# Fitting a Nanobody to an ArnR1-like Helical Surface

The surface this nanobody covers is mostly helical and largely hydrophobic, with phenylalanines, leucines and methionines alongside a few polar and charged side chains. It belongs to an archaeal ArnR1-like winged helix-turn-helix domain-containing protein.

Target sequence: MGIMGDILNVTADGGREGIIVSAISRKANLSHYAVLDKCEKLVEAGLVESVKNDRNRVFQITEKGLQFFQEFKRFQGLVESMNLRY

Starting nanobody: QLQLVESGGGLVQPGGSLRLSCEASGFTVSKNNNYWYRQAPGKQRELVAFIFLVDMIGYADSVKGRFTISRDNAKNTVYLQMNSLRPEDTAIYYCVTKEIGDSGSRDYWGKGTPVTVSS

Modelled complex:
Amino acid sequence: MGIMGDILNVTADGGREGIIVSAISRKANLSHYAVLDKCEKLVEAGLVESVKNDRNRVFQITEKGLQFFQEFKRFQGLVESMNLRY
Amino acid sequence: QLQLVESGGGLVQPGGSLRLSCEASGFTVSKNNNYWYRQAPGKQRELVAFIFLVDMIGYADSVKGRFTISRDNAKNTVYLQMNSLRPEDTAIYYCVTKEIGDSGSRDYWGKGTPVTVSS
Repeated sequence: MGIMGDILNVTADGGREGIIVSAISRKANLSHYAVLDKCEKLVEAGLVESVKNDRNRVFQITEKGLQFFQEFKRFQGLVESMNLRY
Repeated sequence: QLQLVESGGGLVQPGGSLRLSCEASGFTVSKNNNYWYRQAPGKQRELVAFIFLVDMIGYADSVKGRFTISRDNAKNTVYLQMNSLRPEDTAIYYCVTKEIGDSGSRDYWGKGTPVTVSS
């Protein structure tokens, strides 16, 4: 899956309300700085949005991000099923 | 005009190396999902490797550790470095780009570059 895949997975689980950096850090087992660095790259790519709610900055997966992550998982599963041949 | 042009294929001995290149024009490789497929005579086309946005990469087990996919954004080019080549790697290799967007997806296929691994 890799670091970006883990962050996308956790961000997708955050749904429409999004997820804060500390929760991403905890669930993906990454430092606060690493999460911020990677989330900024995901925002630049249009896969995630940064939004401020009443108390916190949250990251939300975009529709493009959901489609992208579904496509990535599809192709990762494809190569893994080929690898499991008897 | 949107196109992908593969190069770098050829005849090589077992254990040898080749670097395939796929140069894109009319769109930007770093903003799209990129794939290498191959097809050997009489066999089904198979996915070899892919590099998606933000450098999310995957490989078929048959090439893992021997092949490396990469991207040079300045040259708008996707590469496949193939090391420790085996006769079973003999195939036509195709570069594929899939656009990601709200208006649906479009697949762009190169014409393919033949690779023959033979003593």

All structures and effects described here come from computation, not from experiment. Residues are numbered sequentially along each chain, without an antibody numbering scheme. Every substitution is in the binder, and each mutant is compared with the current lead, initially the starting nanobody.

## 1. I100→A

What happens when I100→A shortens a side chain in CDR3?

Prediction: The substitution is predicted to strengthen binding, and this mutant becomes the current lead. Isoleucine rests against target K64 and F68, which alanine only grazes. Elsewhere, binder Y35 gains a hydrogen bond to target E71, and binder K98 no longer sits near the like charge of target R74. The benefit may come from these indirect changes.

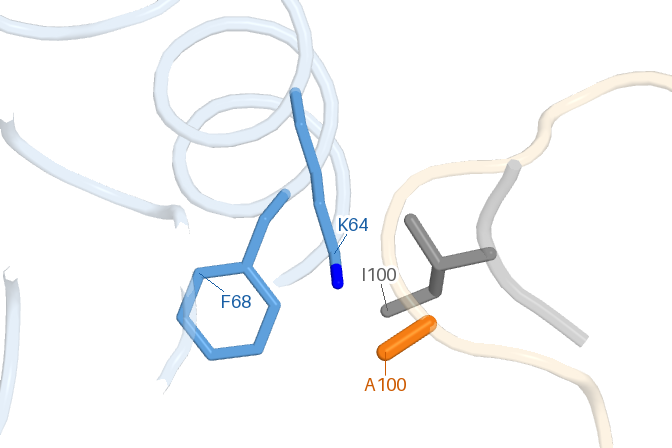
I100→A beside target K64 and F68, with the old side chain gray, the new one orange and target residues blue. The close-ups each come from a single predicted structure, whose polar contacts are dashed; the text follows the consensus of the predictions, so the two can differ.

## 2. L53→V + V54→Y

How does CDR2 respond to L53→V + V54→Y, which shrinks one residue and enlarges its neighbor?

Prediction: Predicted binding is far weaker, so the lead stays. In the lead, binder L53 contacts target L47 and F68, while binder V54 meets target M4 and L42. The mutant cannot be placed reliably. The pair may fit this hydrophobic patch poorly, but neither substitution can be blamed alone.

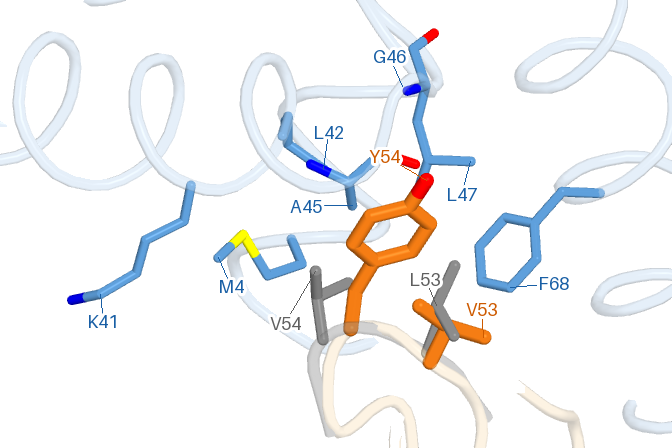
L53→V + V54→Y laid onto the earlier pose, near target M4, L42, L47 and F68.

## 3. A100→E

Does a negative charge in CDR3, from A100→E, make a difference?

Prediction: Glutamate is predicted to be tolerated, with no clear gain, and alanine is kept. Alanine brushes target K64 and F68, whereas glutamate finds no lasting partner, even in that lysine. Binder Y35 loses its hydrogen bond to target E71, and binder L53 leaves target L47, at little apparent cost.

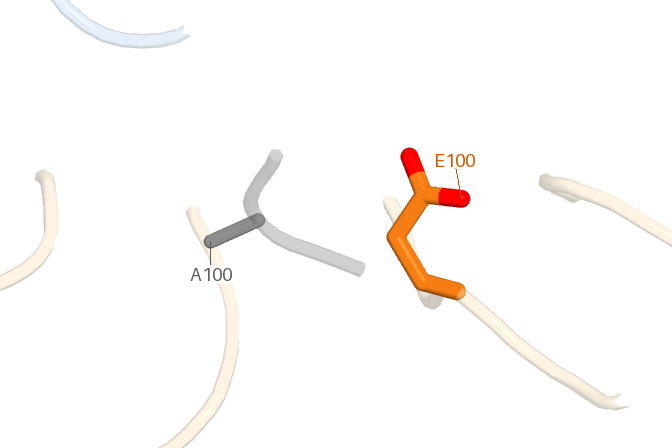
A100→E with the old binder laid onto the new pose and no target residue close enough to draw.

## 4. N33→Y + F50→R

What follows from N33→Y + F50→R, putting a ring in CDR1 and a charge in CDR2?

Prediction: This mutant is far less likely to bind, by the model, and is dropped. Binder N33 lies lightly against target F68 and E71, while binder F50 covers target F72, F75, Q76 and V79. No dependable arrangement emerges for the mutant. Burying arginine in that mostly nonpolar patch could be costly, though tyrosine may also crowd the interface.

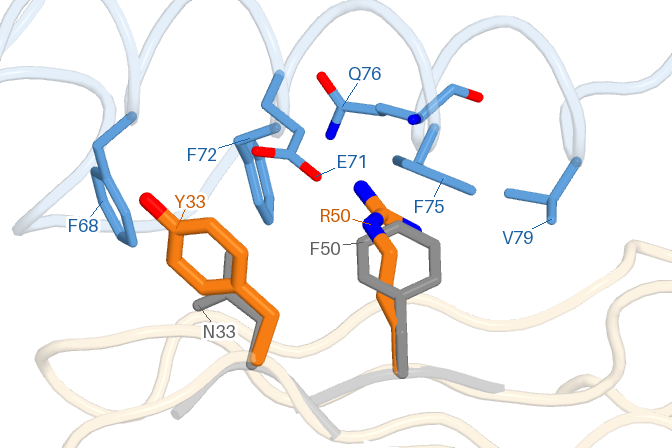
N33→Y + F50→R laid onto the earlier pose, near target F68, E71, F72, F75 and V79.

## 5. Y35→R

What does Y35→R do by exchanging a CDR1 aromatic for a long, positive side chain?

Prediction: The mutant is predicted to bind better and takes over as the lead. Arginine keeps tyrosine's contact with target F75 but not its hydrogen bond to target E71. That glutamate now bonds with binder N33 and through a backbone hydrogen bond with binder G101, while binder S103 gains a backbone hydrogen bond to target Q67. This polar network plausibly explains the gain, since arginine itself forms no salt bridge.

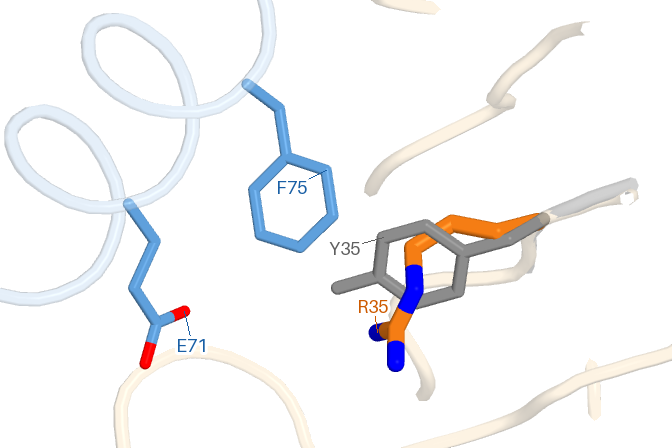
Y35→R beside target E71 and F75.

## 6. M56→I + A100→K

How does M56→I + A100→K fare, with a branched residue in CDR2 and a positive charge in CDR3?

Prediction: The pair is predicted to be severely damaging and is not kept. In the lead, binder M56 reaches among target M4, L8, F68, F69 and F72, and binder A100 rests on F68. The mutant's position is uncertain. Isoleucine may lack methionine's reach, but its effect cannot be separated from lysine's.

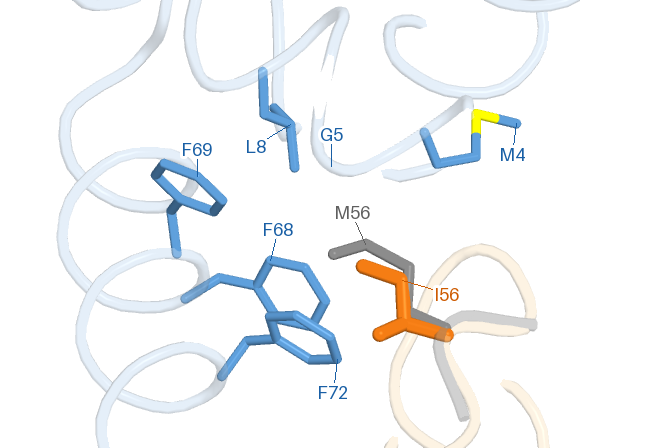
M56→I laid onto the earlier pose, among target M4, L8, F68, F69 and F72.

## 7. A100→Y

What if A100→Y places a large aromatic in CDR3?

Prediction: Predicted binding is much weaker, and alanine remains. Tyrosine trades alanine's contact with target F68 for a hydrogen bond to target E71, which binder K98 now also leans against. Meanwhile, the backbone hydrogen bonds linking binder G101 to E71 and binder S103 to target Q67 disappear. The ring may displace the loop, costing more than its new bond returns.

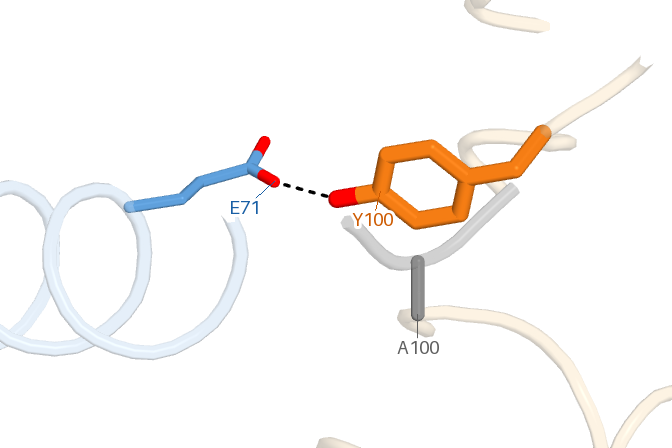
A100→Y near target E71, with the old binder laid onto the new pose.

## 8. F52→M

What comes of replacing a CDR2 ring with a flexible chain through F52→M?

Prediction: Predicted binding is essentially unchanged, and the lead keeps phenylalanine. Both side chains contact target F68, E71, F72 and F75, suggesting that hydrophobic coverage matters more here than aromaticity. Binder N33 shifts from target F68 to F75, and binder M56 loses target F69.

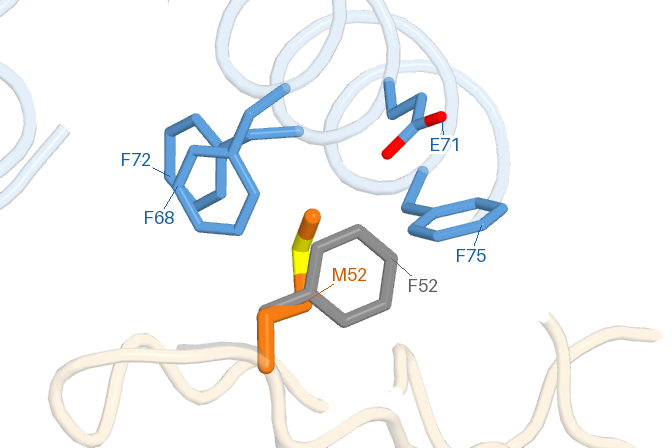
F52→M against target F68, E71, F72 and F75.

## 9. M56→V

How does a short, branched side chain serve CDR2 in M56→V?

Prediction: Valine is predicted to weaken binding greatly, so methionine stays. Valine still meets target F68 and F72 but gives up M4, L8 and F69. It is probably too short to span this hydrophobic cluster.

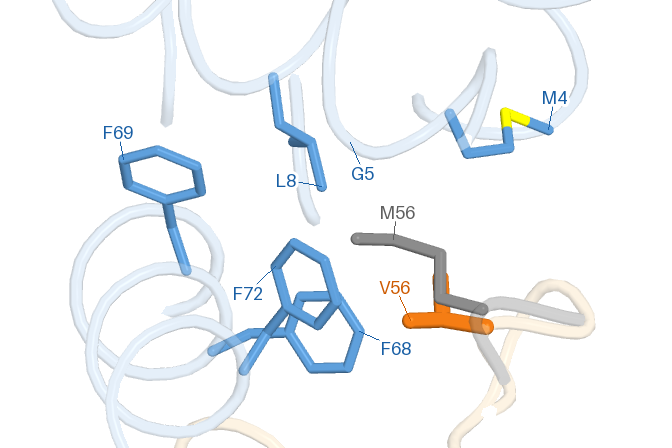
M56→V among target M4, L8, F68, F69 and F72.

## 10. F50→I

What is the effect of F50→I, a smaller but still hydrophobic residue in CDR2?

Prediction: This mutant is predicted to bind far worse and is set aside. Isoleucine retains target F72 and F75 but loses Q76 and V79. A new contact between binder L47 and target M82 apparently cannot make up for the broad face of the ring.

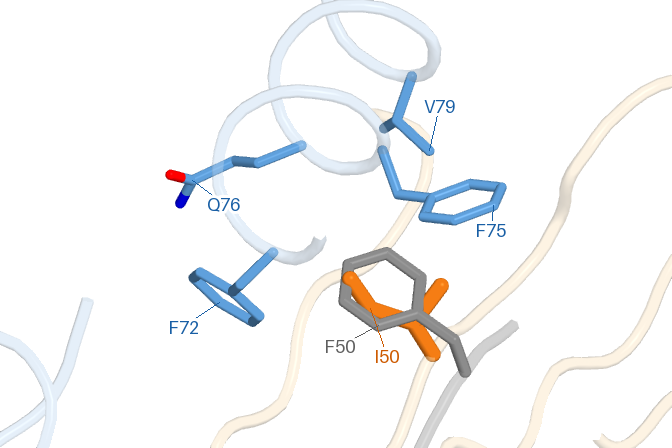
F50→I beside target F72, F75, Q76 and V79.

## 11. R35→S + I57→M

What happens with R35→S + I57→M, a small polar residue in CDR1 and an unbranched one in CDR2?

Prediction: Together they are predicted to be advantageous, and both enter the lead. Serine only skims target F75, where arginine makes fuller contact, and binder position 57 stays at the margin of target F72. Binder S103 adds a hydrogen bond to target Q67, but target E71 loses its hydrogen bonds with binder N33 and G101 and its salt bridge with binder K98. These contacts do not readily explain the gain, and neither substitution can take sole credit.

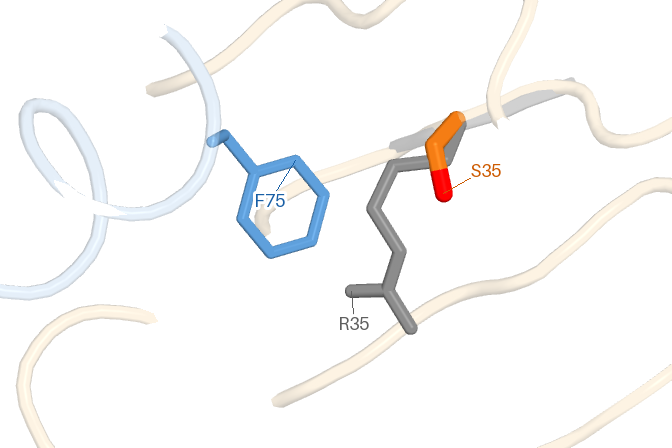
R35→S beside target F75.

## 12. N33→W

How does the interface respond when N33→W brings the largest side chain into CDR1?

Prediction: By the model, the mutant is much less likely to bind, and the lead stands. Asparagine sits against target F68, whereas the tryptophan mutant yields no trustworthy complex. A likely reason is too little room for the double ring.

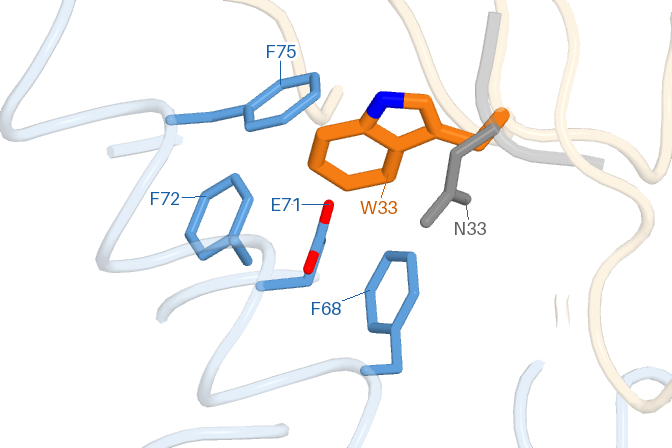
N33→W near target F68, E71, F72 and F75.

## 13. V54→L + G101→T

What does modest extra bulk in CDR2 and CDR3 do in V54→L + G101→T?

Prediction: Predicted binding is weaker, so neither is adopted. Leucine keeps valine's contacts with target M4 and L42 and adds K41 and A45. Threonine loses glycine's faint contact with target K64, Q67 and F68. Binder K98 regains its salt bridge to target E71 but approaches target R74, and binder N33, L53 and M56 lose target F68, L47 and F69, respectively. Either substitution may be unsettling its neighbors.

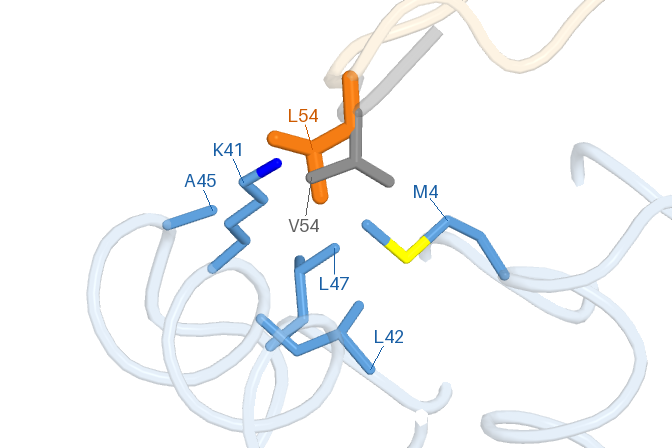
V54→L near target M4, K41, L42, A45 and L47.

## 14. Y59→M

Does exchanging a CDR2 tyrosine through Y59→M alter anything?

Prediction: The mutant is predicted to bind about equally well, and tyrosine is retained. Either residue makes only glancing contact with target V79, which suggests a peripheral position.

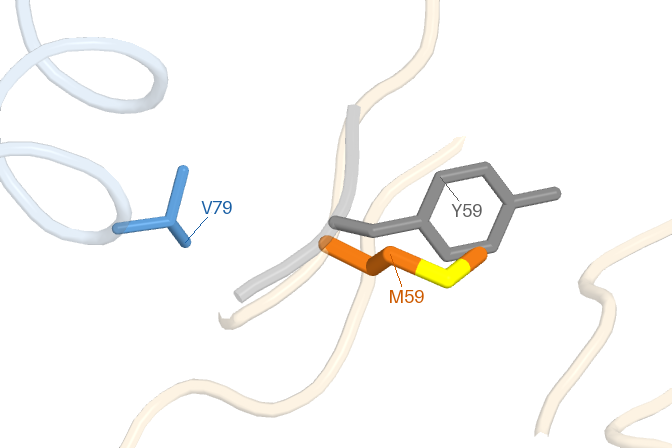
Y59→M near target V79.

## 15. M56→F

What if M56→F offers the target's hydrophobic cluster a ring from CDR2?

Prediction: Phenylalanine is predicted to weaken binding and is not carried forward. It keeps target M4, L8, F68 and F72, adds G5 and L42, and loses F69. Binder V54 loses its own contact with L42, although binder D61 gains a hydrogen bond to target N83. The rigid ring may follow the site's shape less well than methionine does.

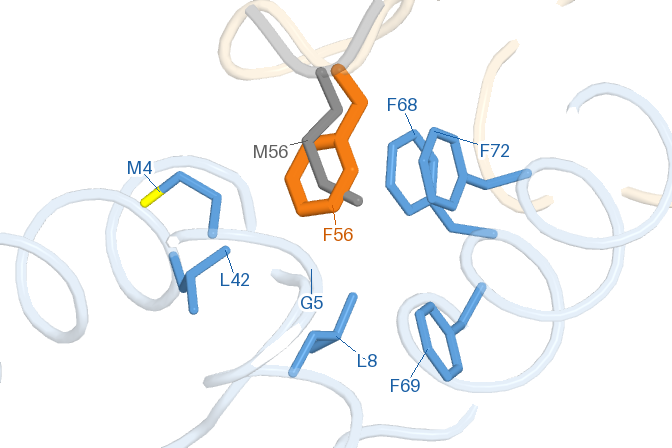
M56→F among target M4, G5, L8, L42, F68, F69 and F72.

## 16. V54→Y

How does V54→Y behave in CDR2 when binder L53 is left intact?

Prediction: This mutant is predicted to bind worse, and valine stays. Tyrosine keeps target M4 and L42 and reaches target L47, which binder L53 then loses. Binder M56 trades target F69 for G5, and binder A100 settles against target F68. The larger residue seems to gain contact at its neighbor's expense.

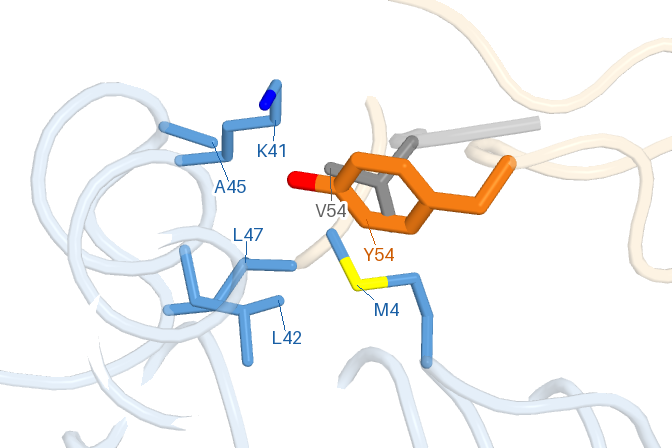
V54→Y near target M4, K41, L42, A45 and L47.

## 17. N33→R + F50→W

What results from enlarging residues in both CDR1 and CDR2 with N33→R + F50→W?

Prediction: The combination is predicted to be highly damaging, leaving the lead unchanged. There, binder N33 meets target F68, and binder F50 lies across target F72, F75, Q76 and V79. The mutant has no reliable placement. Crowding is plausible at either position, but their effects are not separated.

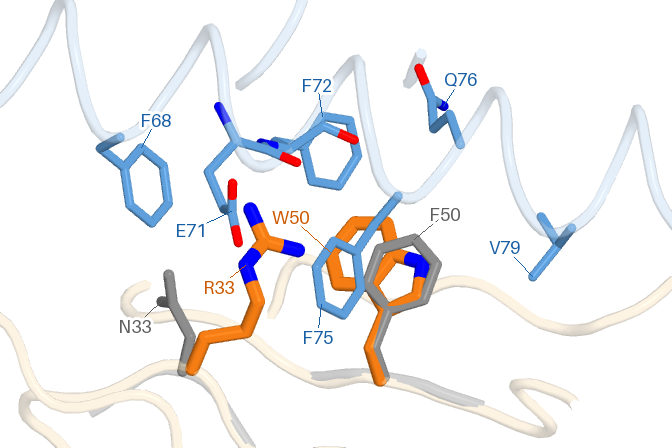
N33→R + F50→W laid onto the earlier pose, near target F68, E71, F72, F75 and V79.

## What this target wants from a binder

The best design is mutant 11, which carries Y35→S + I57→M + I100→A relative to the start. It is predicted to bind far better than the starting nanobody, with a confidently modelled interface.

Final nanobody: QLQLVESGGGLVQPGGSLRLSCEASGFTVSKNNNSWYRQAPGKQRELVAFIFLVDMMGYADSVKGRFTISRDNAKNTVYLQMNSLRPEDTAIYYCVTKEAGDSGSRDYWGKGTPVTVSS

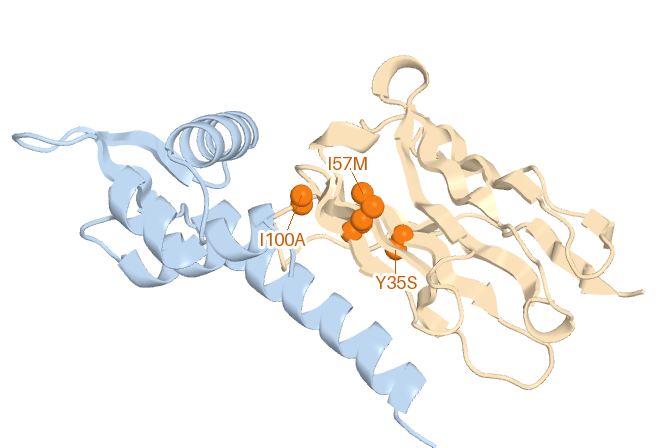
The final complex, with the target pale blue, the binder pale orange and side chains that differ from the start as orange spheres.

The predictions favor a hydrophobic CDR2 fitted to target F68, F72 and F75 and the adjoining patch around M4. On the binder, they prefer phenylalanine at 50, long and flexible methionine at 56, and compact valine at 54 next to L53. Position 52 accepts phenylalanine or methionine. Binder framework residues E46 and L47 extend the interface toward target L78, V79 and M82, while binder S103 hydrogen-bonds to target Q67.

The predicted gains arise around this core. At binder position 100, alanine is favored over isoleucine or tyrosine, and glutamate is tolerated. At 35, arginine is favored over tyrosine, and serine paired with M57 does better still, even without a salt bridge to target E71.

The predictions argue against bulky residues at binder positions 33 and 54, and against shortening or stiffening M56 or trimming F50. On this surface, a side chain that touches more of the target can still lower predicted binding, apparently by disturbing the fit of its neighbors.